User: The target is the bacterial molybdopterin synthase sulfur carrier subunit, and the binder is a 93-residue minibinder.

Target sequence: MTMIRVRLFAALRELAGASEVEAEGKSAGDVIDVLSSRYGERFTQIAAVGSVVVNGERASRSTPVAPGDEVALLPPVSGGSPMRNSRG

Starting binder: NNLPMSTIRILKILEKMAKGEKLSKSEEKRINEIIEAEKYADELEALFILIIKKIKEGKIKLAIRYAKVLYELAKDKEDKEMAKELIKILEAQ

Modelled complex:
């Protein structure tokens, strides 16, 4: 049983109701599929067009994962919002 | 080298954090405001917040990796220049 910690941002976090969740899987794709089944069709659609990052490197669905890895699911960039002073 | 002053101020705060220097109250407030915006962050802002969190945790090598992803994903020249400068700051540590 390979339980992977996954950090969820923005809409994915809202749909899951948590900023960090766990999912079993041996690859990034396995983990995404588990979470998509858990949180429904909207989560699935957003995750499919977003980015996955494993231990600070952009990953693909085939990228292997293991316990202790940091997996982040980032929603799609809509319009290239600047990261500075978005709240200031 | 043509970054806005607001970006330069944030980068200076992050440099202090990477060095382990104590932040002023206003600097700490500014960083906390950025982190608290995570709820509404798009992909690039969320990644920037993740970098800040890794710096706070002292995980500088991981912060550098995320900053390189930010550089790859940034679409506009100003965001790419900011990411490049952030990588330079973190690698100097």
């Amino acid at each position: 049983m390979t339980m992977i910690r996954v950090r969820l941002f923005a809409a994915l976090r809202e749909l899951a109701g948590a900023s960090e969740v766990e999912a079993e899987g041996k690859s990034a794709g396995d983990v995404i599929d588990v979470l998509s089944s858990r949180y429904g069709e909207r989560f699935t659609q957003i995750a499919a067009v977003g980015s996955v990052v494993v231990n600070g490197e952009r990953a693909s669905r085939s990228t292997p994962v293991a316990p202790g890895d940091e997996v982040a699911l980032l929603p799609p960039v809509s319009g290239g919002s600047p990261m500075r002073n978005s709240r200031g | 080298n043509n970054l806005p002053m607001s970006t330069i101020r944030i980068l200076k705060i992050l440099e202090k954090m990477a060095k382990g220097e104590k932040l002023s109250k206003s600097e700490e407030k500014r960083i906390n405001e950025i982190i608290e915006a995570e709820k509404y962050a798009d992909e690039l802002e969320a990644l920037f917040i993740l970098i800040i969190k890794k710096i706070k945790e002292g995980k500088i090598k991981l912060a550098i990796r995320y900053a390189k992803v930010l550089y790859e994903l940034a679409k506009d020249k100003e965001d790419k220049e900011m990411a490049k400068e952030l990588i330079k700051i973190l690698e100097a540590q």

What site does the binder cover?

Advisor: Binder helices 3 and 4 lie across target strands bearing R7, F9, V53 and E70 and reach the loop from N55 to R58. The binder also meets target R13, in a helix, and the target's tail from P75 onward. All structures and binding outcomes here are computed, not measured, and may be mistaken.

User: Where does a candidate with A to Q at binder position 46 and D to H at position 76 stand relative to the start?

Advisor: Far ahead in predicted binding, so it becomes the running best. In helix 3, Q46 keeps alanine's contact with target F9, and its longer, polar side chain adds a hydrogen bond to the backbone of target A10. In a loop, D76 has no steady partner, whereas H76 bonds to the backbone of target G79. Either new bond could help, but the mutations arrive together and share the credit.

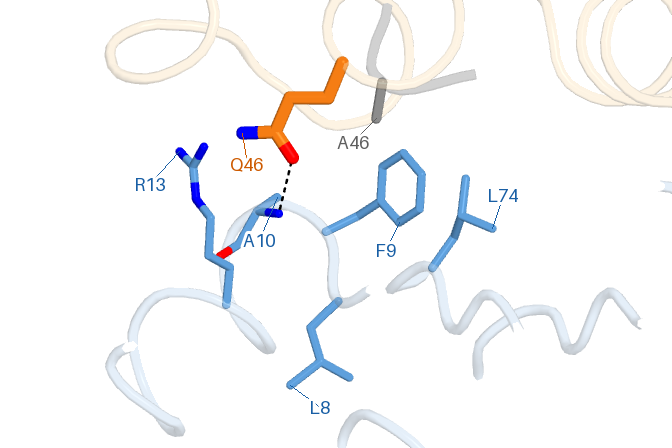
A to Q at position 46 near target F9, A10 and R13, with the old side chain gray, the new one orange and target residues blue. Throughout, dashed lines are the polar contacts of just the one model drawn; the description keeps to bonds found in a majority of the models.

User: Judge F to Y at position 48 with R to T at position 65: does binding drop?

Advisor: Yes, predicted binding drops sharply. F48 in helix 3 rests against target M83, while R65 in helix 4 bonds to the backbone of target N55 and forms a salt bridge with target E57. Threonine lacks that reach and charge, a possible cause, but the candidate cannot be placed reliably.

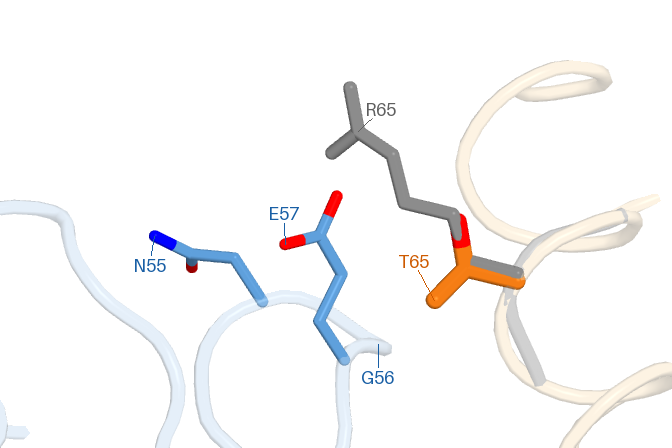
R to T at position 65, overlaid on the earlier pose beside target N55, G56 and E57.

User: Is binding gained or reduced with K to R at position 54 and L to V at position 73?

Advisor: Greatly reduced, in the prediction. K54 in helix 3 pairs with target E70 near the like-charged target R7, and L73 in helix 4 touches target V77. Arginine keeps the charge and valine stays hydrophobic, so without a dependable pose the loss is unexplained.

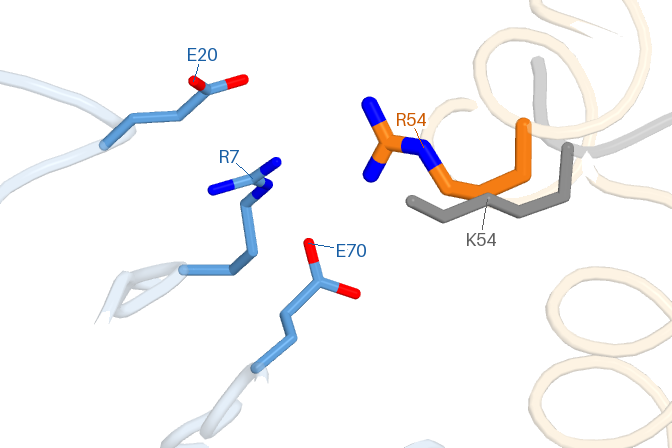
K to R at position 54, with target R7, E20 and E70.

User: Say whether E to L at position 45 with Q to D at position 46 raises binding.

Advisor: It doesn't; it lowers predicted binding substantially. In helix 3, E45 makes a salt bridge with target R84 and a hydrogen bond with target N85, while leucine finds no lasting partner. D46 retains glutamine's contacts and adds a salt bridge to target R13. However, the binder shifts and its E43 loses its bonds to target S78, so the losses seem to outweigh the new charge pair.

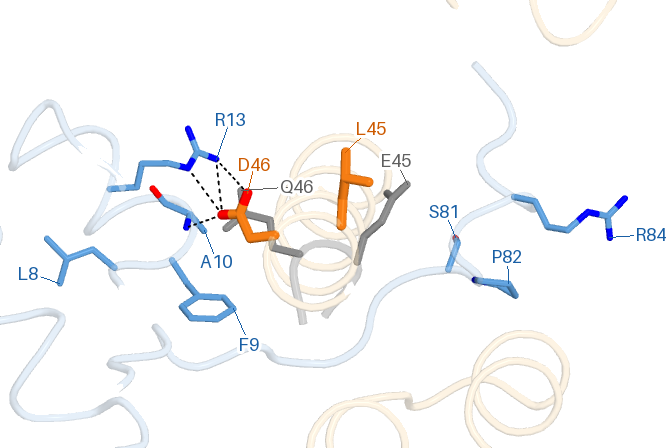
Q to D at position 46 and E to L at position 45, near target F9, A10, R13 and R84.

User: Where do R to Y at position 65 and E to D at position 72 leave the candidate?

Advisor: Far behind the running best in modelled binding, with no trustworthy placement. These helix 4 residues form salt bridges, R65 with target E57 and E72 with target R58. Tyrosine is neutral and aspartate is shorter than glutamate, which could disrupt both pairings.

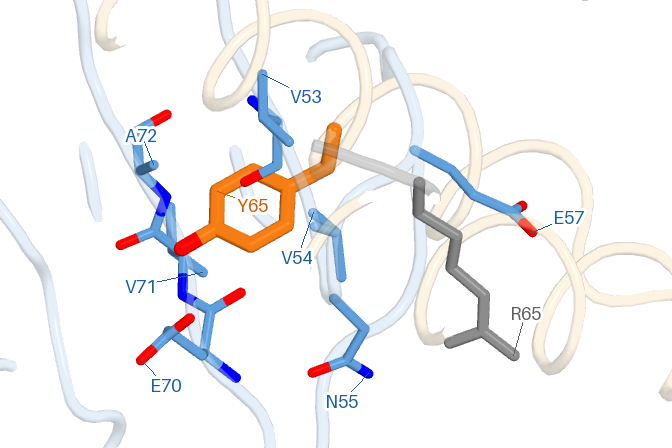
R to Y at position 65, laid onto the earlier pose near target V53, N55 and E57.

User: Does binding drop with R to E at position 30 and E to D at position 78?

Advisor: Yes, a steep fall is predicted. R30 in helix 2 donates a hydrogen bond to the backbone of target S86, which glutamate's side chain cannot do. E78 in helix 5 has no regular target contact. The new pose is uncertain, and so is the cause.

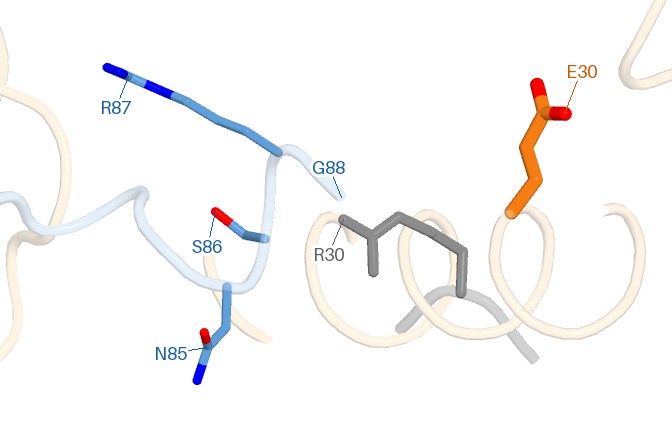
R to E at position 30, overlaid on the earlier pose beside target N85, S86 and R87.

User: Is binding gained or reduced by R to P at position 65 with E to K at position 72?

Advisor: Heavily reduced, as computed, and no clear pose emerges. Proline cannot replace arginine's bonds to target N55 and E57, and it may distort helix 4. Lysine would bring a positive charge toward target R58, where glutamate supplies a negative one.

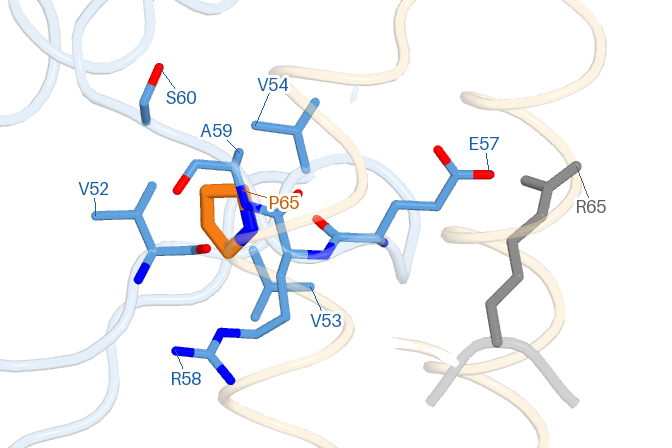
R to P at position 65, superimposed on the earlier pose near target V53, E57 and R58.

User: Say whether D to Y at position 42 and D to N at position 79 raise binding.

Advisor: They don't; expected binding is much lower. Loop residue 42 goes from grazing target A10, G80 and S81 to grazing target R84. In helix 5, D79 bonds to target S81, while N79 bonds to the backbone of target S81 and M83. Binder R30, L70 and K75 lose contacts with the tail, which may cost more than the new bonds return.

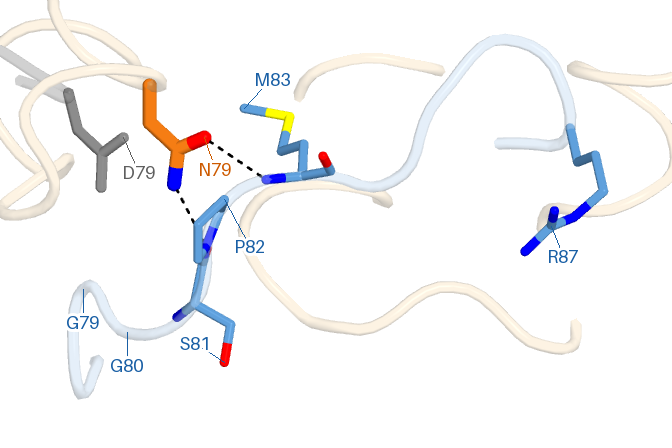
D to N at position 79, with target S81, P82 and M83.

User: How does V to W at position 69 with L to Y at position 70 compare with the running best?

Advisor: It is far behind in predicted binding. In helix 4, V69 sits against target V53 and R58, whereas tryptophan meets target V53, A72 and L74. Y70 loses leucine's contact with target P82. The binder shifts and its E43 leaves target V77, suggesting that the added bulk fits poorly.

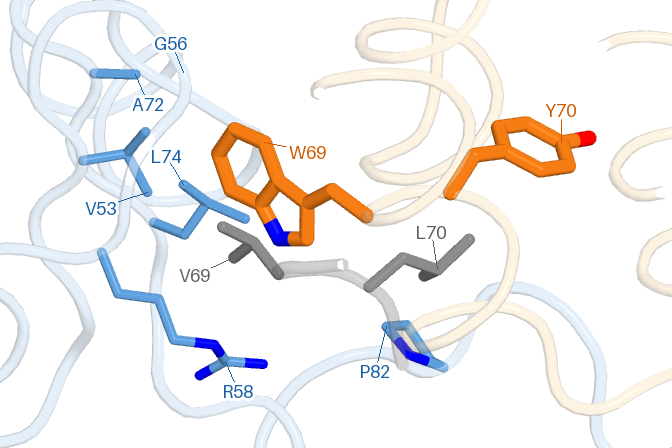
V to W at position 69 and L to Y at position 70, near target V53, R58, L74 and P82.

User: Judge E to A at position 43 with Q to L at position 46: does binding fall?

Advisor: Yes, modelled binding falls a long way. E43 in helix 3 lies along target P75 and V77 and bonds to target S78, while Q46 bonds to target A10. Neither new side chain can form hydrogen bonds, a plausible cause, though the candidate's own contacts are unresolved.

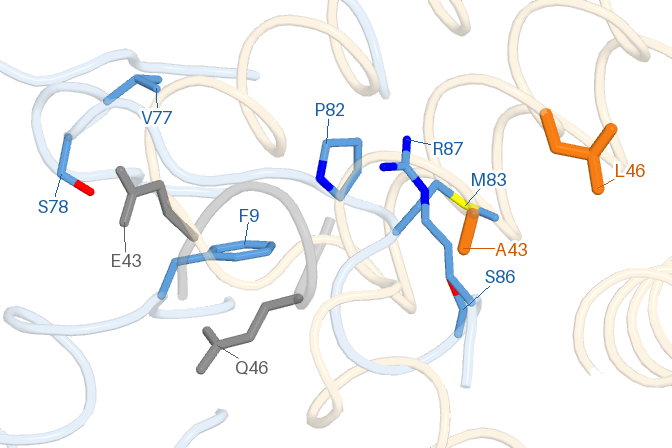
E to A at position 43 and Q to L at position 46, overlaid on the earlier pose near target F9, V77 and S78.

User: Is binding gained or reduced with Q to N at position 46 and E to K at position 72?

Advisor: Reduced, by a wide predicted margin. Asparagine keeps the amide but may fall short of target A10, and lysine cannot keep the salt bridge with target R58. With no reliable pose, both explanations are inferences.

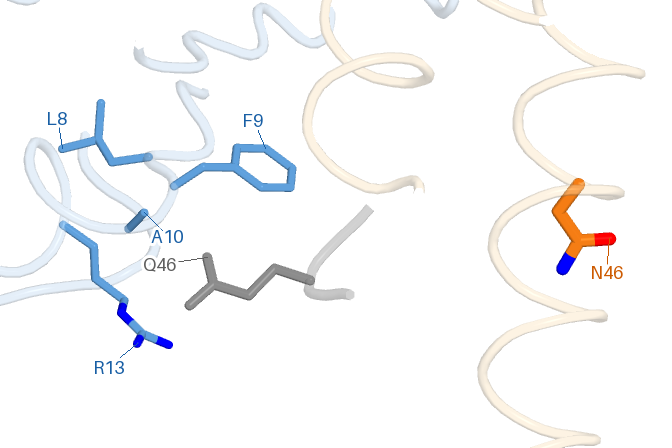
Q to N at position 46, laid onto the earlier pose beside target F9, A10 and R13.

User: Does Q to W at position 46 with F to V at position 48 raise binding?

Advisor: It doesn't; computed binding is far lower, and the placement is doubtful. Tryptophan may crowd the spot where glutamine meets target F9 and A10, while valine offers target M83 less surface than phenylalanine does.

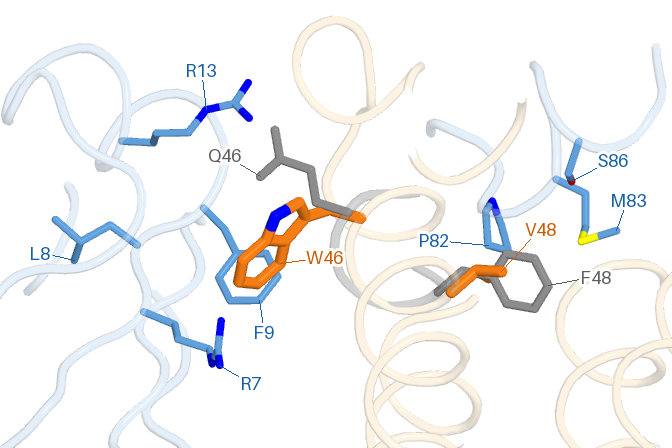
Q to W at position 46 and F to V at position 48, overlaid on the earlier pose near target F9 and M83.

User: Where does the candidate with I to T at position 10 and V to S at position 69 stand?

Advisor: A long way behind the running best, by prediction. I10 in helix 1 touches target M83, and V69 covers target V53 and R58. Smaller, polar side chains probably weaken this packing, although there is no credible pose to check.

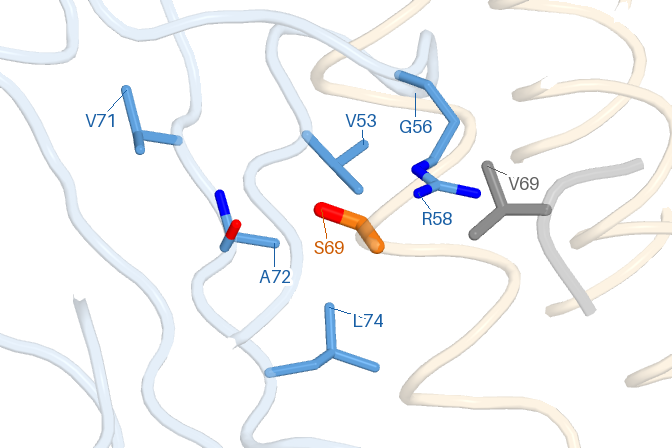
V to S at position 69, superimposed on the earlier pose near target V53, G56 and R58.

User: Judge L to I at position 44 with L to F at position 50: does binding drop?

Advisor: No, predicted binding climbs, and both helix 3 mutations join the running best. I44 keeps leucine's contact with target V77 and trades target P82 for M83. L50 touches only target R7, whereas F50 also reaches target F9. A ring suits both arginine's flat end and another aromatic, though neither mutation is tested alone.

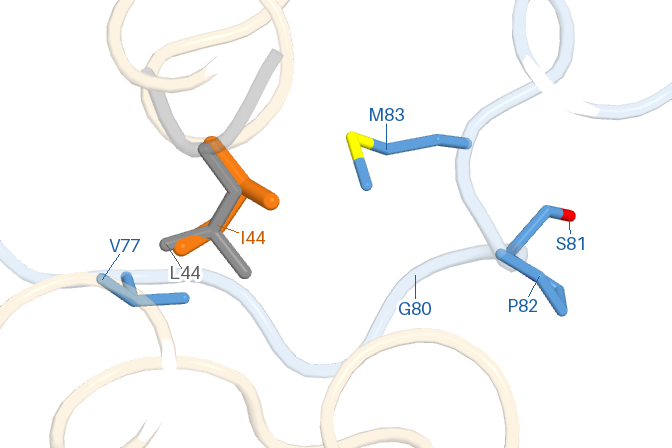
L to I at position 44, with target V77, P82 and M83.

User: Is binding gained or reduced with Y to E at position 40 and F to Y at position 50?

Advisor: Gained, in the prediction, so both are carried forward. Y50 keeps the ring against target R7 and F9, and its hydroxyl allows a new hydrogen bond to target E70. In helix 2, Y40 only brushes target R84, and E40 has no steady partner. The new bond is a likely contributor, but an effect from position 40 cannot be excluded.

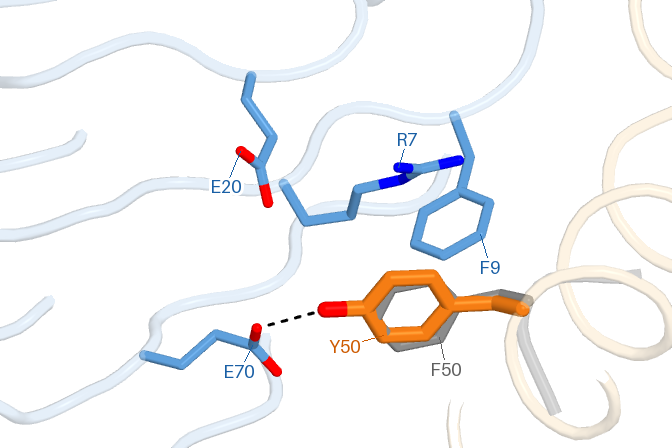
F to Y at position 50, with target R7, F9 and E70.

User: Say whether R to Y at position 30 with R to E at position 65 raises binding.

Advisor: It doesn't; it lowers modelled binding sharply. Position 30 only skims the target's tail with either residue. E65 still touches target G56, but loses the bond to target N55 and faces target E57 with a like charge. Replacing a salt bridge with repulsion plausibly contributes.

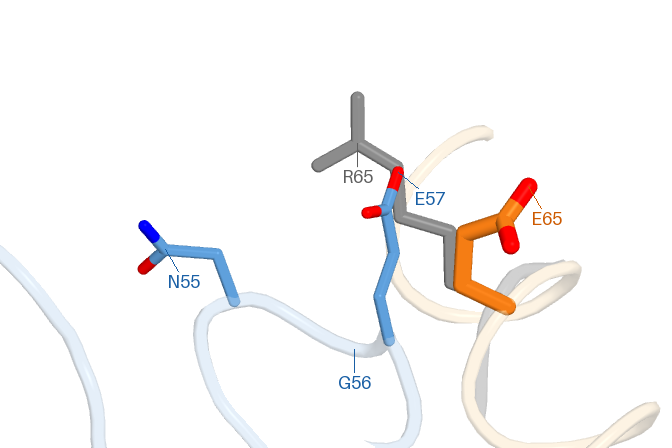
R to E at position 65, with target N55, G56 and E57.

User: Where does Q to F at position 46 with L to I at position 73 stand against the running best?

Advisor: Far behind in expected binding, without a settled pose. Phenylalanine cannot reproduce glutamine's hydrogen bond to target A10. L73 rests on target S51 in the running best, and isoleucine's different branching might disturb that fit.

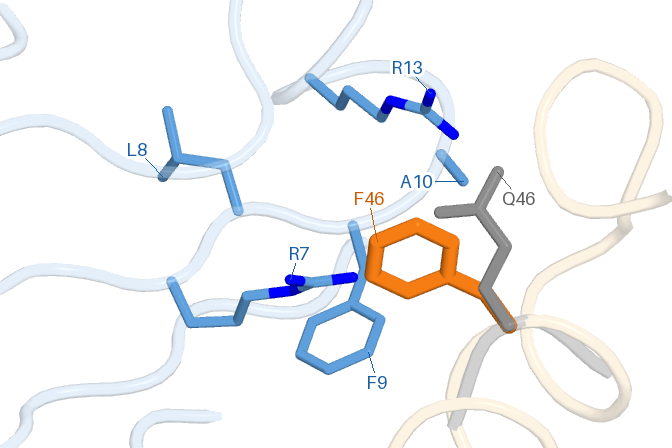
Q to F at position 46, overlaid on the earlier pose near target F9, A10 and R13.

User: Does binding drop with E to F at position 43 and R to H at position 65?

Advisor: Yes, the predicted drop is large. F43 keeps contact with target P75 and V77 and adds target F9, A10 and L74, but loses the bond to target S78. H65 stays against target G56 and E57 without arginine's hydrogen bond or salt bridge. Broader packing apparently fails to compensate for these polar links.

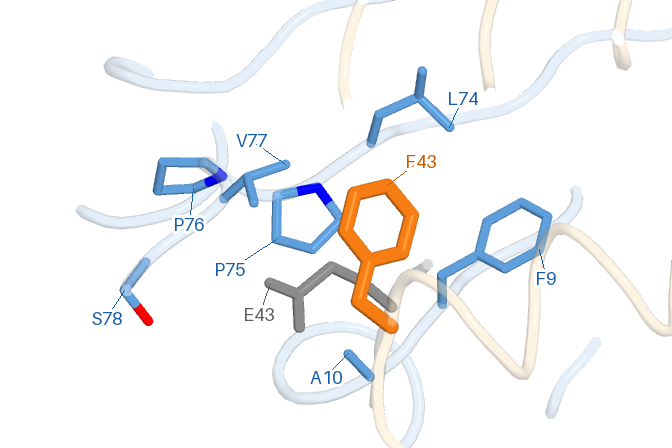
E to F at position 43, with target F9, L74, P75, V77 and S78.

User: Is binding gained or reduced with I to N at position 10 and E to H at position 43?

Advisor: Much reduced, as modelled. Position 10 hardly reaches the target's tail before or after. H43 remains on target P75 and V77 but lacks the backbone bond to target S78. Binder I44 also loses target V77, and binder M82 loses target M83, suggesting a looser hold on the tail.

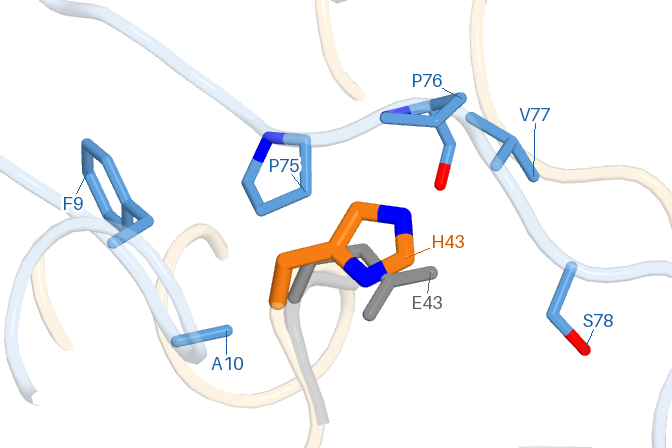
E to H at position 43, with target P75, V77 and S78.

User: Which design is best overall?

Advisor: The one carrying Y to E at position 40, L to I at position 44, A to Q at position 46, L to Y at position 50 and D to H at position 76. Its predicted binding is far better than the start's, and its interface is modelled with confidence.

Final binder: NNLPMSTIRILKILEKMAKGEKLSKSEEKRINEIIEAEKEADEIEQLFIYIIKKIKEGKIKLAIRYAKVLYELAKHKEDKEMAKELIKILEAQ

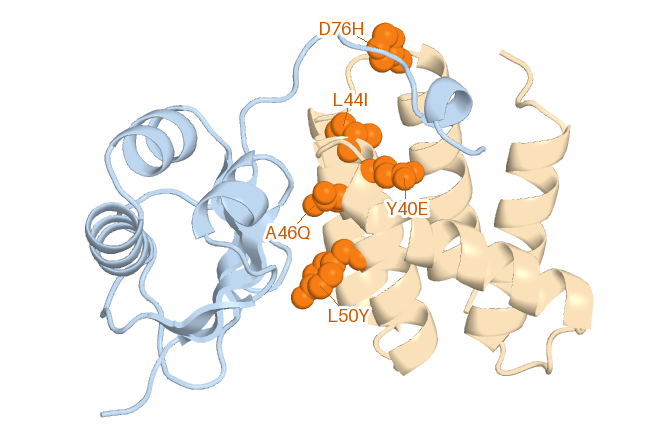
The whole final complex, with the target pale blue, the binder pale orange and side chains that differ from the start as orange spheres.

User: What does this target want from a binder?

Advisor: The predictions favor hydrophobic packing supported by well-placed polar groups. On binder helix 3, that means glutamate at 43 for the backbone of target S78, glutamine at 46 for target F9 and A10, and tyrosine at 50 for target R7, F9 and E70. Hydrophobic residues at 44 and 48, along with loop residue H76, meet the target's tail. On helix 4, they favor arginine at 65 and glutamate at 72 opposite target E57 and R58, with a compact valine at 69 joining binder Y66 on target V53.

They disfavor removing or reversing those charges, giving up the backbone hydrogen bonds for extra bulk, and making position 69 much larger or polar. Every candidate carries paired mutations, so these preferences for individual positions remain inferences.